Mutations in an antibody Fv directed at an Acidobacteriota IPT/TIG domain

An arginine projected from one strand of the modelled site, paired with an aspartate of the antibody. The target was an IPT/TIG domain-containing protein from Acidobacteriota, possibly one domain of it. All structures and binding effects described here were predicted by computation, and none was measured.

Target: MRIITVLLAVLMGSGCGAGNGKRPLGAMFSSAVVVPAITALSPTSVPVNSVPFMMTVNGTNFGTDAIVFWNGIPQKTTVITPQQLVVAITDADLTDSGLVHIFVRTGGQNSNTADFVVTAQ

Starting Fv: VH: EVQLQQSGPELVKPGASVKISCKTSGYTSTKYIIYWVKQSLGKSLEWIGGNLLGMNYTTYKQFFKGKATLTVDKSSSTAYMELRSLTSEDSAVYYCARRLRIHSPVLDFWGQGTSVTVSS VL: DIVMTQSQKFMSTSVGDRVSVTCKSSQNETTIMAWYQQKPGQSPKALIYSTSVRASGVPDHFTGSGSGTDFTLTISNVQSADLAEYFCQQFYKDLYTFGGGTKLEIK

A model of the two together, with the target as the first chain:
């Protein structure tokens, strides 16, 4: 796992991706943005009107405050590791077939969108 | 029958606060999200944010953080929006609207609107 | 920030005409689009969601189309009752963004 941390400061310094500068700091610091990413869902689909289930979301940079969104609706999310979330999907989430956009928010940052499909029987 | 019943018109002075209510009935409120939308005279609709009752979760459009406070009283099935530090720019009709969780994110039922007039 | 542009603020037409209300998104990722009708003195009413699906009870002379950044609400065989303002609305991730509106006047 790679962690990219971005420090926004009133400063002039050098670092990865930051411009070169003169700063009165015992701190030359580099900053990196911590952006979550989704690499896989398990499962990736279920039939319409399936029973409630726990979906696994694999990825990177999931903070302890990570929340999974199901077509923009936050879901009850358990953080297992910074690379794995478990998400409660309810019967109300499964009454219509169609494409569901999944993303993760942590630290105010949104992940890429992953597709989940609720299939027509 | 589904109803979103909003509180009546408000005439208020600059610098004051106002609290608008949206009482929901005719359906189970824990299955829906209540959103708030601003419409200034002659202007478009602006999404403010909303409450997801089942998750005790509140979301705001960034611009409205600090201006609006969104709350829910589950026992009375009533959503509230408080607007603070009012200026003439806050004069508008404010709607509550529901999103059906099991459908596309369309706002399928709207309250009648609450007119807020901020006058000096 | 996402901006939804309805380039025509006003459109004038006659009963029986065909009218296209356009909406352009400032971002090109796949999004969910809706259209709302607001008659004078009334709350908005959902017309179209998921780009092309009519909401319950909406007459079939309203059709939605589009992809990418360009979306259209088509009103065929315009009726006098179609006098209203029409708003597009994009849903992206968890954000709702409305267009500026297009007022349709019936001669």
């Amino acid at each position: 796992m790679r962690i990219i941390t971005v420090l926004l400061a009133v400063l002039m310094g050098s670092g990865c991706g930051a411009g070169n500068g003169k700063r009165p700091l015992g701190a030359m610091f580099s900053s990196a943005v911590v952006v979550p990413a989704i690499t896989a869902l398990s499962p990736t689909s279920v039939p319409v009107n399936s029973v409630p289930f726990m979906m696994t979301v694999n990825g990177t940079n999931f903070g302890t405050d990570a929340i999974v969104f199901w077509n923009g609706i936050p879901q009850k999310t358990t953080v297992i590791t910074p690379q794995q979330l478990v998400v409660a999907i309810t019967d109300a989430d499964l009454t219509d077939s169609g494409l569901v956009h999944i993303f993760v928010r942590t630290g105010g940052q949104n992940s890429n969108t992953a597709d989940f499909v609720v299939t027509a029987q | 029958e589904v109803q979103l019943q909003q509180s009546g018109p408000e005439l208020v002075k600059p610098g004051a606060s106002v609290k608008i209510s949206c009482k929901t009935s005719g359906y189970t409120s824990t299955k829906y999200i209540i959103y708030w939308v601003k419409q200034s005279l002659g202007k478009s609709l602006e999404w403010i944010g909303g409450n997801l009752l089942g998750m005790n979760y509140t979301t705001y459009k960034q611009f409205f953080k600090g201006k609006a406070t969104l709350t829910v009283d589950k026992s009375s099935s009533t959503a509230y929006m408080e607007l603070r530090s009012l200026t003439s720019e806050d004069s508008a009709v404010y709607y509550c609207a529901r999103r059906l969780r099991i459908h596309s994110p369309v706002l399928d039922f709207w309250g009648q609107g609450t007119s807020v007039t901020v006058s000096s | 920030d996402i901006v939804m542009t309805q380039s025509q603020k006003f459109m004038s037409t006659s009963v029986g005409d065909r009218v296209s209300v356009t909406c352009k998104s400032s971002q090109n990722e796949t999004t969910i689009m809706a259209w709302y009708q607001q008659k004078p003195g009334q709350s908005p009413k959902a017309l179209i969601y998921s780009t092309s699906v009519r909401a319950s009870g909406v007459p079939d002379h309203f059709t939605g189309s589009g992809s990418g950044t360009d979306f259209t609400l088509t009103i065929s065989n315009v009726q006098s009752a179609d006098l209203a303002e029409y708003f597009c609305q994009q849903f992206y991730k968890d954000l709702y963004t409305f267009g500026g509106g297009t007022k349709l006047e019936i001669k």

Numbering is sequential along each chain. Antibody residues carry a VH or VL prefix, and all others belong to the target. Each round mutated the incumbent, the best design so far, and was compared with it.

1. Carrying VH Tyr57Trp and VL Asp94Tyr, the binder was predicted to interact far more weakly than the starting design, which was retained. VH Tyr57 in CDR-H2 had rested on Pro74, while VL Asp94 in CDR-L3 had packed against Gly72 and Phe103 and formed a salt bridge with Arg105. The variant could not be placed reliably. Loss of the charge pair was a plausible cause, as was the added bulk.

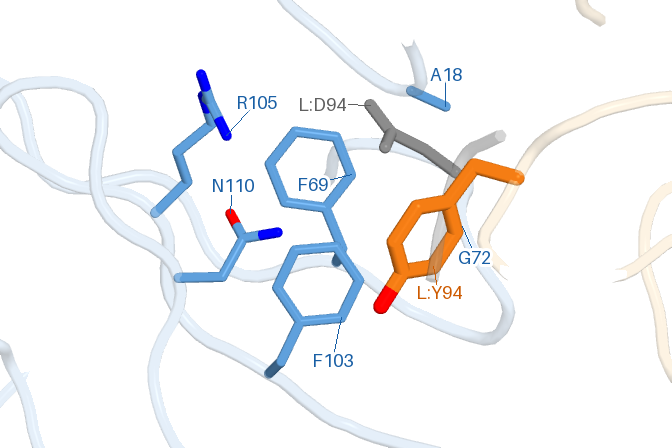
VL Asp94Tyr with target Gly72, Phe103 and Arg105, showing the old side chain in gray, the new in orange and target residues in blue. Dashes in these pictures mark polar contacts in a single prediction; a bond that most other predictions lack is treated as absent in the text.

2. When the binder took on VH Met55Leu and VH Ile102His, its predicted engagement was enhanced, and both mutations were kept. VH Ile102 in CDR-H3 had only grazed Ala92 and Asp96. The histidine packed against Ala92 and Asp93 and hydrogen-bonded to the latter, suggesting that a donor suited this acidic patch. VH Leu55 kept the methionine's contact with Pro74 but not with Gln75 or Lys76. As the pose shifted, VH Arg101 lost its salt bridge to Asp93, and VL Thr30 gained hydrogen bonds to His101 and Asp115.

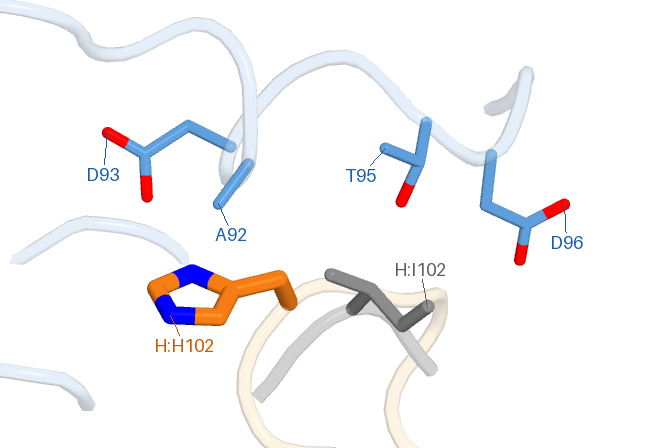
VH Ile102His with target Ala92, Asp93 and Asp96.

3. The sequence containing VH Tyr57Gln, VH His103Ser and VL Thr31Asp was predicted to bind more loosely and was discarded. VH Tyr57 had packed against Phe69 and Pro74 and hydrogen-bonded to Arg105, whereas glutamine made no stable contact. VH Ser103 preserved a hydrogen bond to Asp96 without the histidine's packing. VL Asp31 gained a bond to His101, but VL Thr30 lost both of its own in the altered pose. Removal of the tyrosine ring may have contributed.

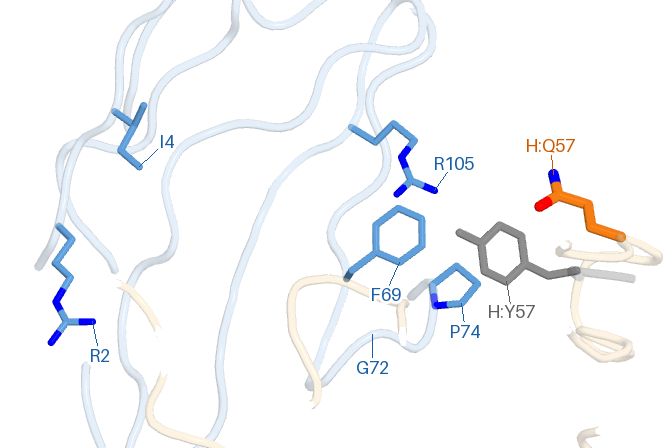
VH Tyr57Gln with target Phe69, Pro74 and Arg105.

4. Following VH Ile33Leu, VL Tyr49Asn and VL Phe91Gly, the complex showed greatly impaired predicted binding, and the incumbent stood. VH Leu33 in CDR-H1 added Pro74 to the existing Ile73 contact, and framework position VL 49 had no lasting contact in either form. Glycine removed the packing of VL Phe91 on Asn71. The binder also moved, breaking the bond from VH His102 to Asp93. These losses apparently outweighed a new salt bridge between VH Lys31 and Asp91.

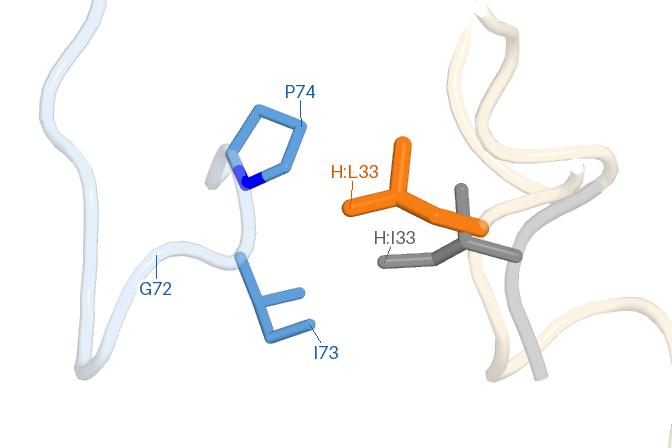
VH Ile33Leu with target Gly72, Ile73 and Pro74.

5. With VH Tyr57Phe, VL Thr30Arg and VL Tyr49Gly, the modelled interaction roughly matched that of the incumbent, which was retained. VH Phe57 stayed on Pro74 but lost Phe69 and, lacking a hydroxyl, the bond to Arg105. In CDR-L1, VL Arg30 kept the threonine's packing and backbone bond while turning the Asp115 hydrogen bond into a salt bridge. VL 49 remained out of contact. The changes were either individually minor or mutually offsetting.

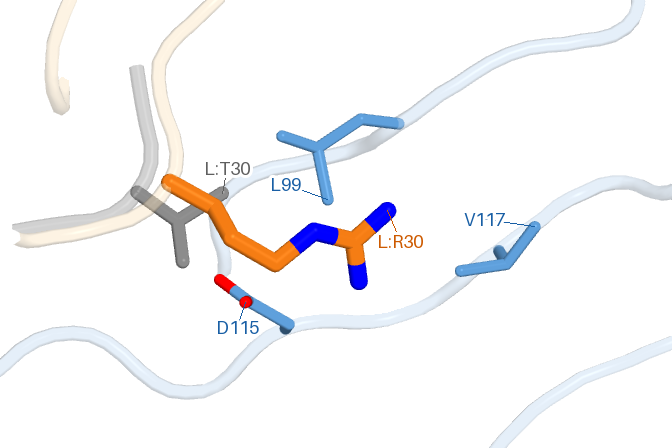
VL Thr30Arg with target Leu99 and Asp115.

6. Once the binder took on VL Lys93His, its computed engagement improved, and the mutation was adopted. Like the lysine, the histidine packed on Phe103 and bonded to the Ser111 backbone. It added packing and a hydrogen bond at Asn110, although main-chain bonds to Gly72 and His101 were absent in this model. As the only mutation, it accounted for the gain, perhaps because a compact polar ring suited a surface that was both aromatic and polar.

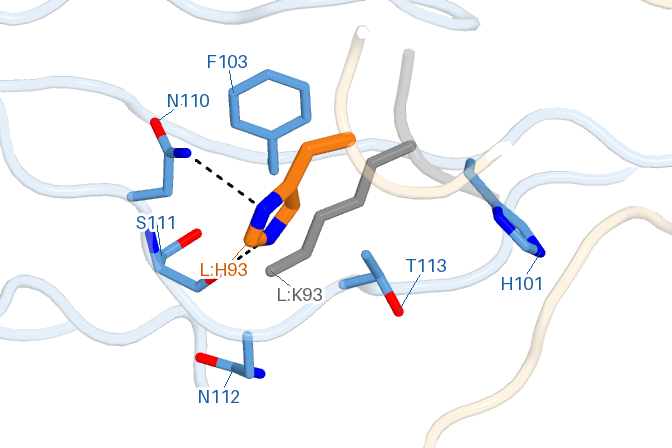
VL Lys93His with target Phe103, Asn110 and Ser111.

7. The sequence containing VH Arg99Leu, VH Arg101Ser and VL Val53Lys was expected to bind far more loosely and was set aside. No dependable complex emerged. VH Arg99 in CDR-H3 had packed on Ile73 and hydrogen-bonded to the Asn71 backbone, a bond that a leucine side chain cannot make. It was the likeliest source of the loss, since VH Arg101 had merely brushed Ile73 and VL Val53 had made no stable contact.

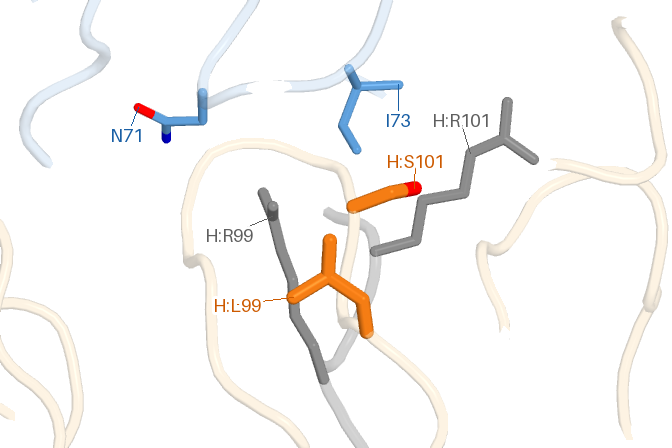
VH Arg99Leu and VH Arg101Ser with target Asn71 and Ile73.

8. After VL Thr31Lys and VL Asp94Glu, predicted binding was impaired, and neither was kept. VL 31 remained marginal to the interface. VL Glu94 preserved the salt bridge with Arg105 but lost the aspartate's packing on Gly72 and Phe103, suggesting that side-chain length mattered here as well as charge.

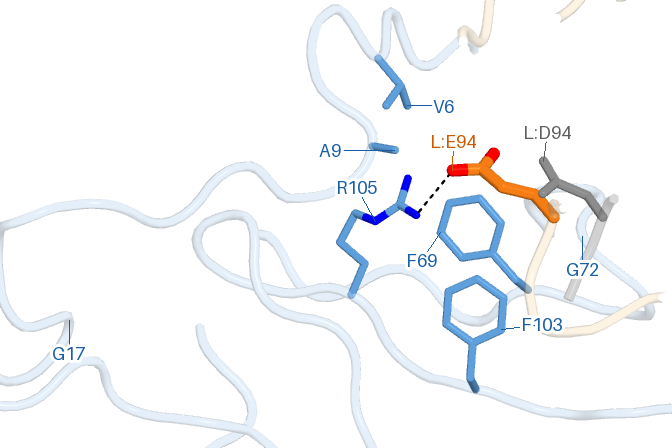
VL Asp94Glu with target Gly72, Phe103 and Arg105.

9. Carrying VH Leu52His, VH Arg101Ser and VH His103Thr, the binder formed a stronger predicted interaction and became the incumbent. VH His103 had contacted only Asp96. In the shifted pose, threonine packed on Asp96, Gly98 and Val100, bonded to the backbones of Asp93 and Asp96, and reached Asn71 through its own main chain. VH Ser101 and the unchanged VH Ser104 also bonded to Asp96, while VH His52 gave up the leucine's contact with Ile73. Small hydroxyl side chains seemed to let CDR-H3 settle against the acidic loop, though no mutation was isolated.

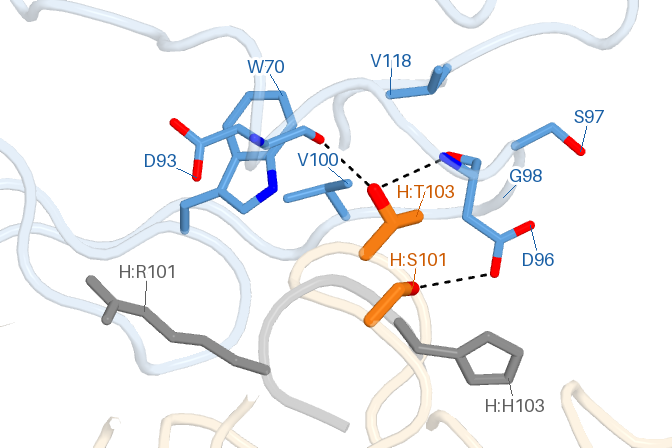
VH His103Thr and VH Arg101Ser with target Asp93, Asp96, Gly98 and Val100.

10. When the binder took on VL Ile32Ser, VL Phe91Leu and VL Asp94Phe, its predicted engagement fell sharply, and the variant was dropped. Its position on the target was uncertain. The original residues had packed on His101, on Asn71, and on Gly72 and Phe103, respectively. As in round 1, an aromatic ring at VL 94 could not supply the charge pairing with Arg105, although the two smaller side chains may also have cost packing.

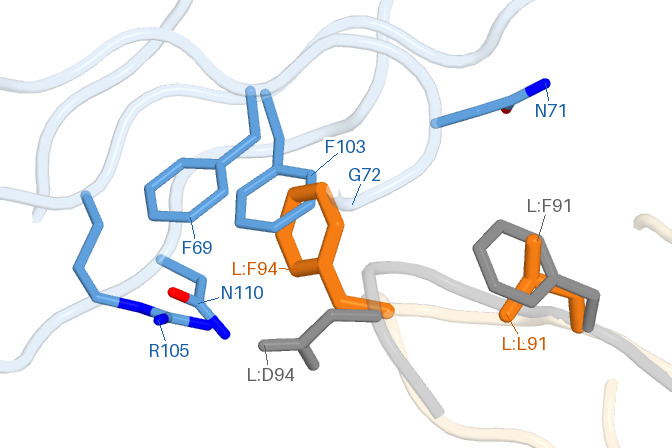
VL Asp94Phe and VL Phe91Leu with target Asn71, Phe103 and Arg105.

11. The sequence containing VH Ile33Gly and VH Leu53Pro was predicted to bind more tightly and was carried forward. Glycine gave up the isoleucine's packing on Ile73, and VH 53 in CDR-H2 had no stable contact before or after. Elsewhere, VH Thr103 gained a bond to Trp70 but lost one to the Asp96 backbone, and VL Thr30 regained its bond to Asp115. The mutated residues' contacts did not explain the gain, which may have reflected loop conformation.

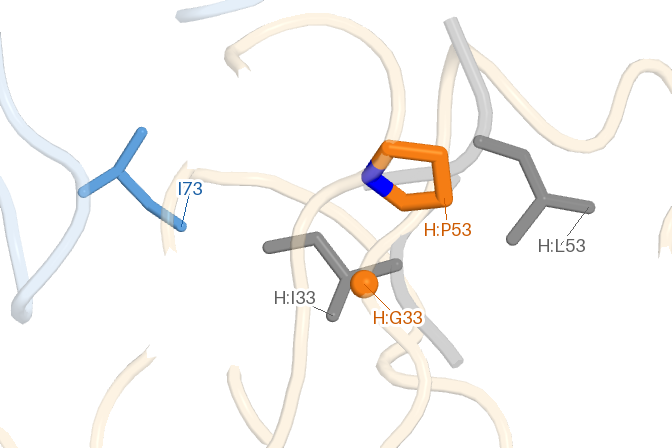
VH Ile33Gly and VH Leu53Pro with target Ile73.

12. Following VH Arg99Lys and VL Asp94Arg, predicted binding was severely impaired, and the incumbent stood. The complex could not be modelled with confidence. Reversing the charge at VL 94 would be expected to repel Arg105, its former partner. Lysine kept the charge at VH 99 but lacked the guanidinium group and may not have reproduced the Asn71 and Ile73 contacts.

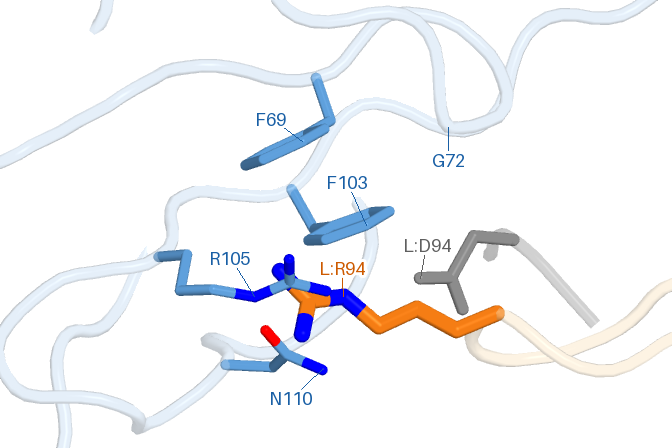
VL Asp94Arg with target Phe103 and Arg105.

13. Bearing VH Tyr57Val, VH Arg99Glu and VH Ser101Asn, the binder had a far weaker predicted interaction and was not retained. No reliable pose was found. The mutations removed the ring resting on Phe69 and Pro74, the arginine bonded to Asn71 and a hydroxyl bonded to Asp96. Glutamate would also add negative charge to a loop facing two aspartates. Any of these could have contributed.

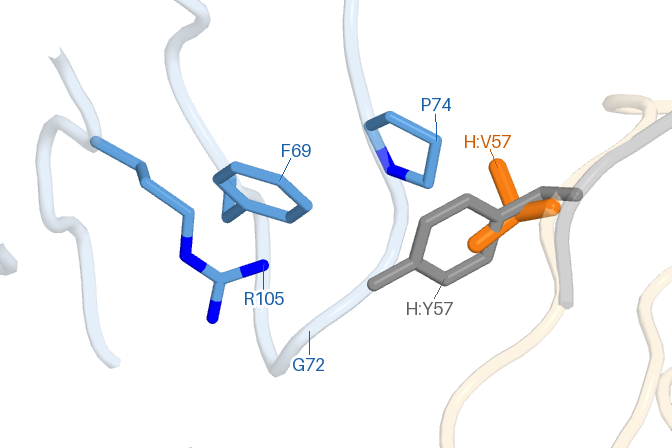
VH Tyr57Val with target Phe69, Pro74 and Arg105.

14. When the binder took on VH Tyr57Leu, VH Leu100Ala and VH Thr103Phe, its modelled engagement was greatly reduced, and all three were rejected. VH Phe103 extended its packing to Val118 but lost the threonine's bonds to Trp70, Asn71 and Asp93. The pose moved, and VH Ser101 and VH Ser104 lost their bonds to Asp96. VH Leu57 exchanged Phe69 for Gln75, and VH Ala100 lost a faint Asp96 contact. Added hydrophobic bulk apparently could not replace the polar network.

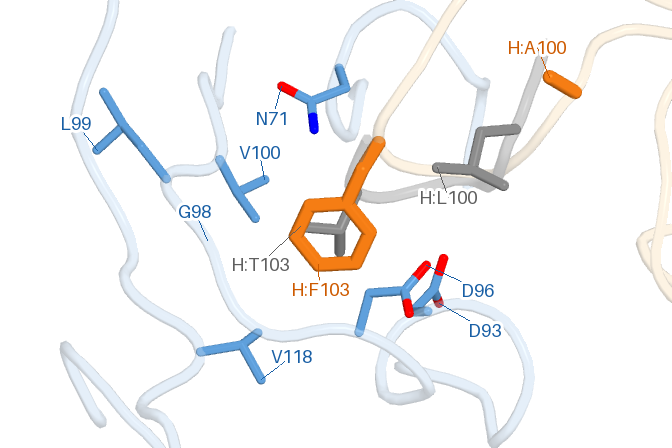
VH Thr103Phe and VH Leu100Ala with target Asp93, Asp96, Val100 and Val118.

15. The sequence containing VH Leu55Ile, VH His102Leu and VH Thr103Arg was predicted to bind far more loosely and was discarded. It yielded no trustworthy placement. Leucine could not reproduce the bond from VH His102 to Asp93, and arginine, despite the nearby acids, may have been too large for the threonine's position. The change at VH 55, against Pro74, was chemically milder.

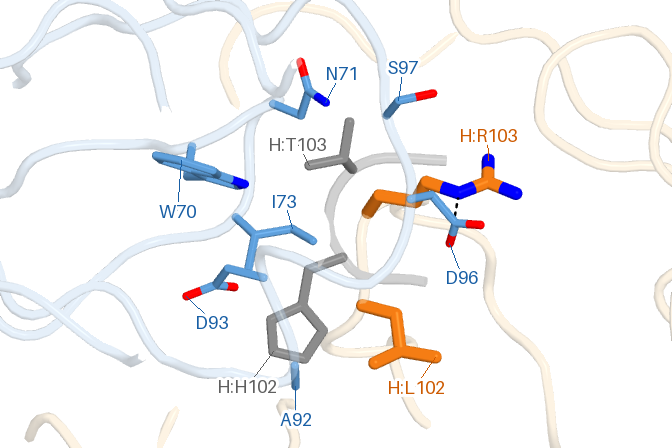
VH Thr103Arg and VH His102Leu with target Trp70, Asp93 and Asp96.

The best design was that of round 11, with a confidently modelled interface and far better predicted binding than the start. It carried Ile33Gly, Leu52His, Leu53Pro, Met55Leu, Arg101Ser, Ile102His and His103Thr in VH, and Lys93His in VL.

Final Fv: VH: EVQLQQSGPELVKPGASVKISCKTSGYTSTKYGIYWVKQSLGKSLEWIGGNHPGLNYTTYKQFFKGKATLTVDKSSSTAYMELRSLTSEDSAVYYCARRLSHTSPVLDFWGQGTSVTVSS VL: DIVMTQSQKFMSTSVGDRVSVTCKSSQNETTIMAWYQQKPGQSPKALIYSTSVRASGVPDHFTGSGSGTDFTLTISNVQSADLAEYFCQQFYHDLYTFGGGTKLEIK

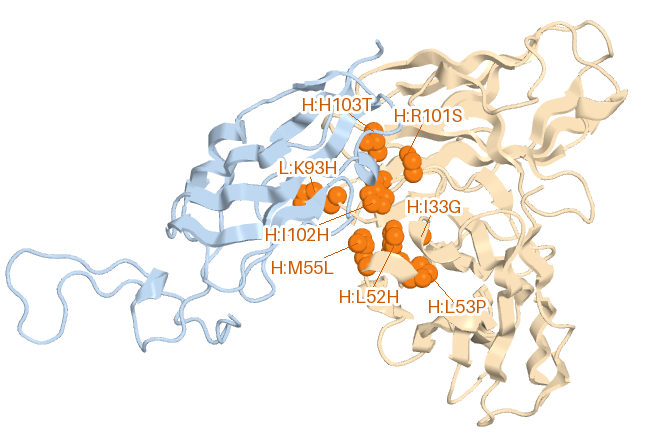
The final complex, with the target in pale blue, the binder in pale orange and side chains differing from the start as orange spheres.

Against Asp93 and Asp96, the predictions favored compact hydrogen-bond donors: VH Ser101, VH His102 and VH Thr103, alongside VH Ser104. Along the loop from Asn71 to Pro74, they favored arginine at VH 99, phenylalanine at VL 91 and tyrosine or phenylalanine at VH 57. On the strand bearing Phe103 and Arg105, they favored histidine at VL 93 and aspartate at VL 94. Every variant that replaced VH Arg99, VL Phe91 or VL Asp94 ranked lower, as did those with phenylalanine or arginine at VH 103. Such changes appeared best avoided, although each was tested only alongside other mutations.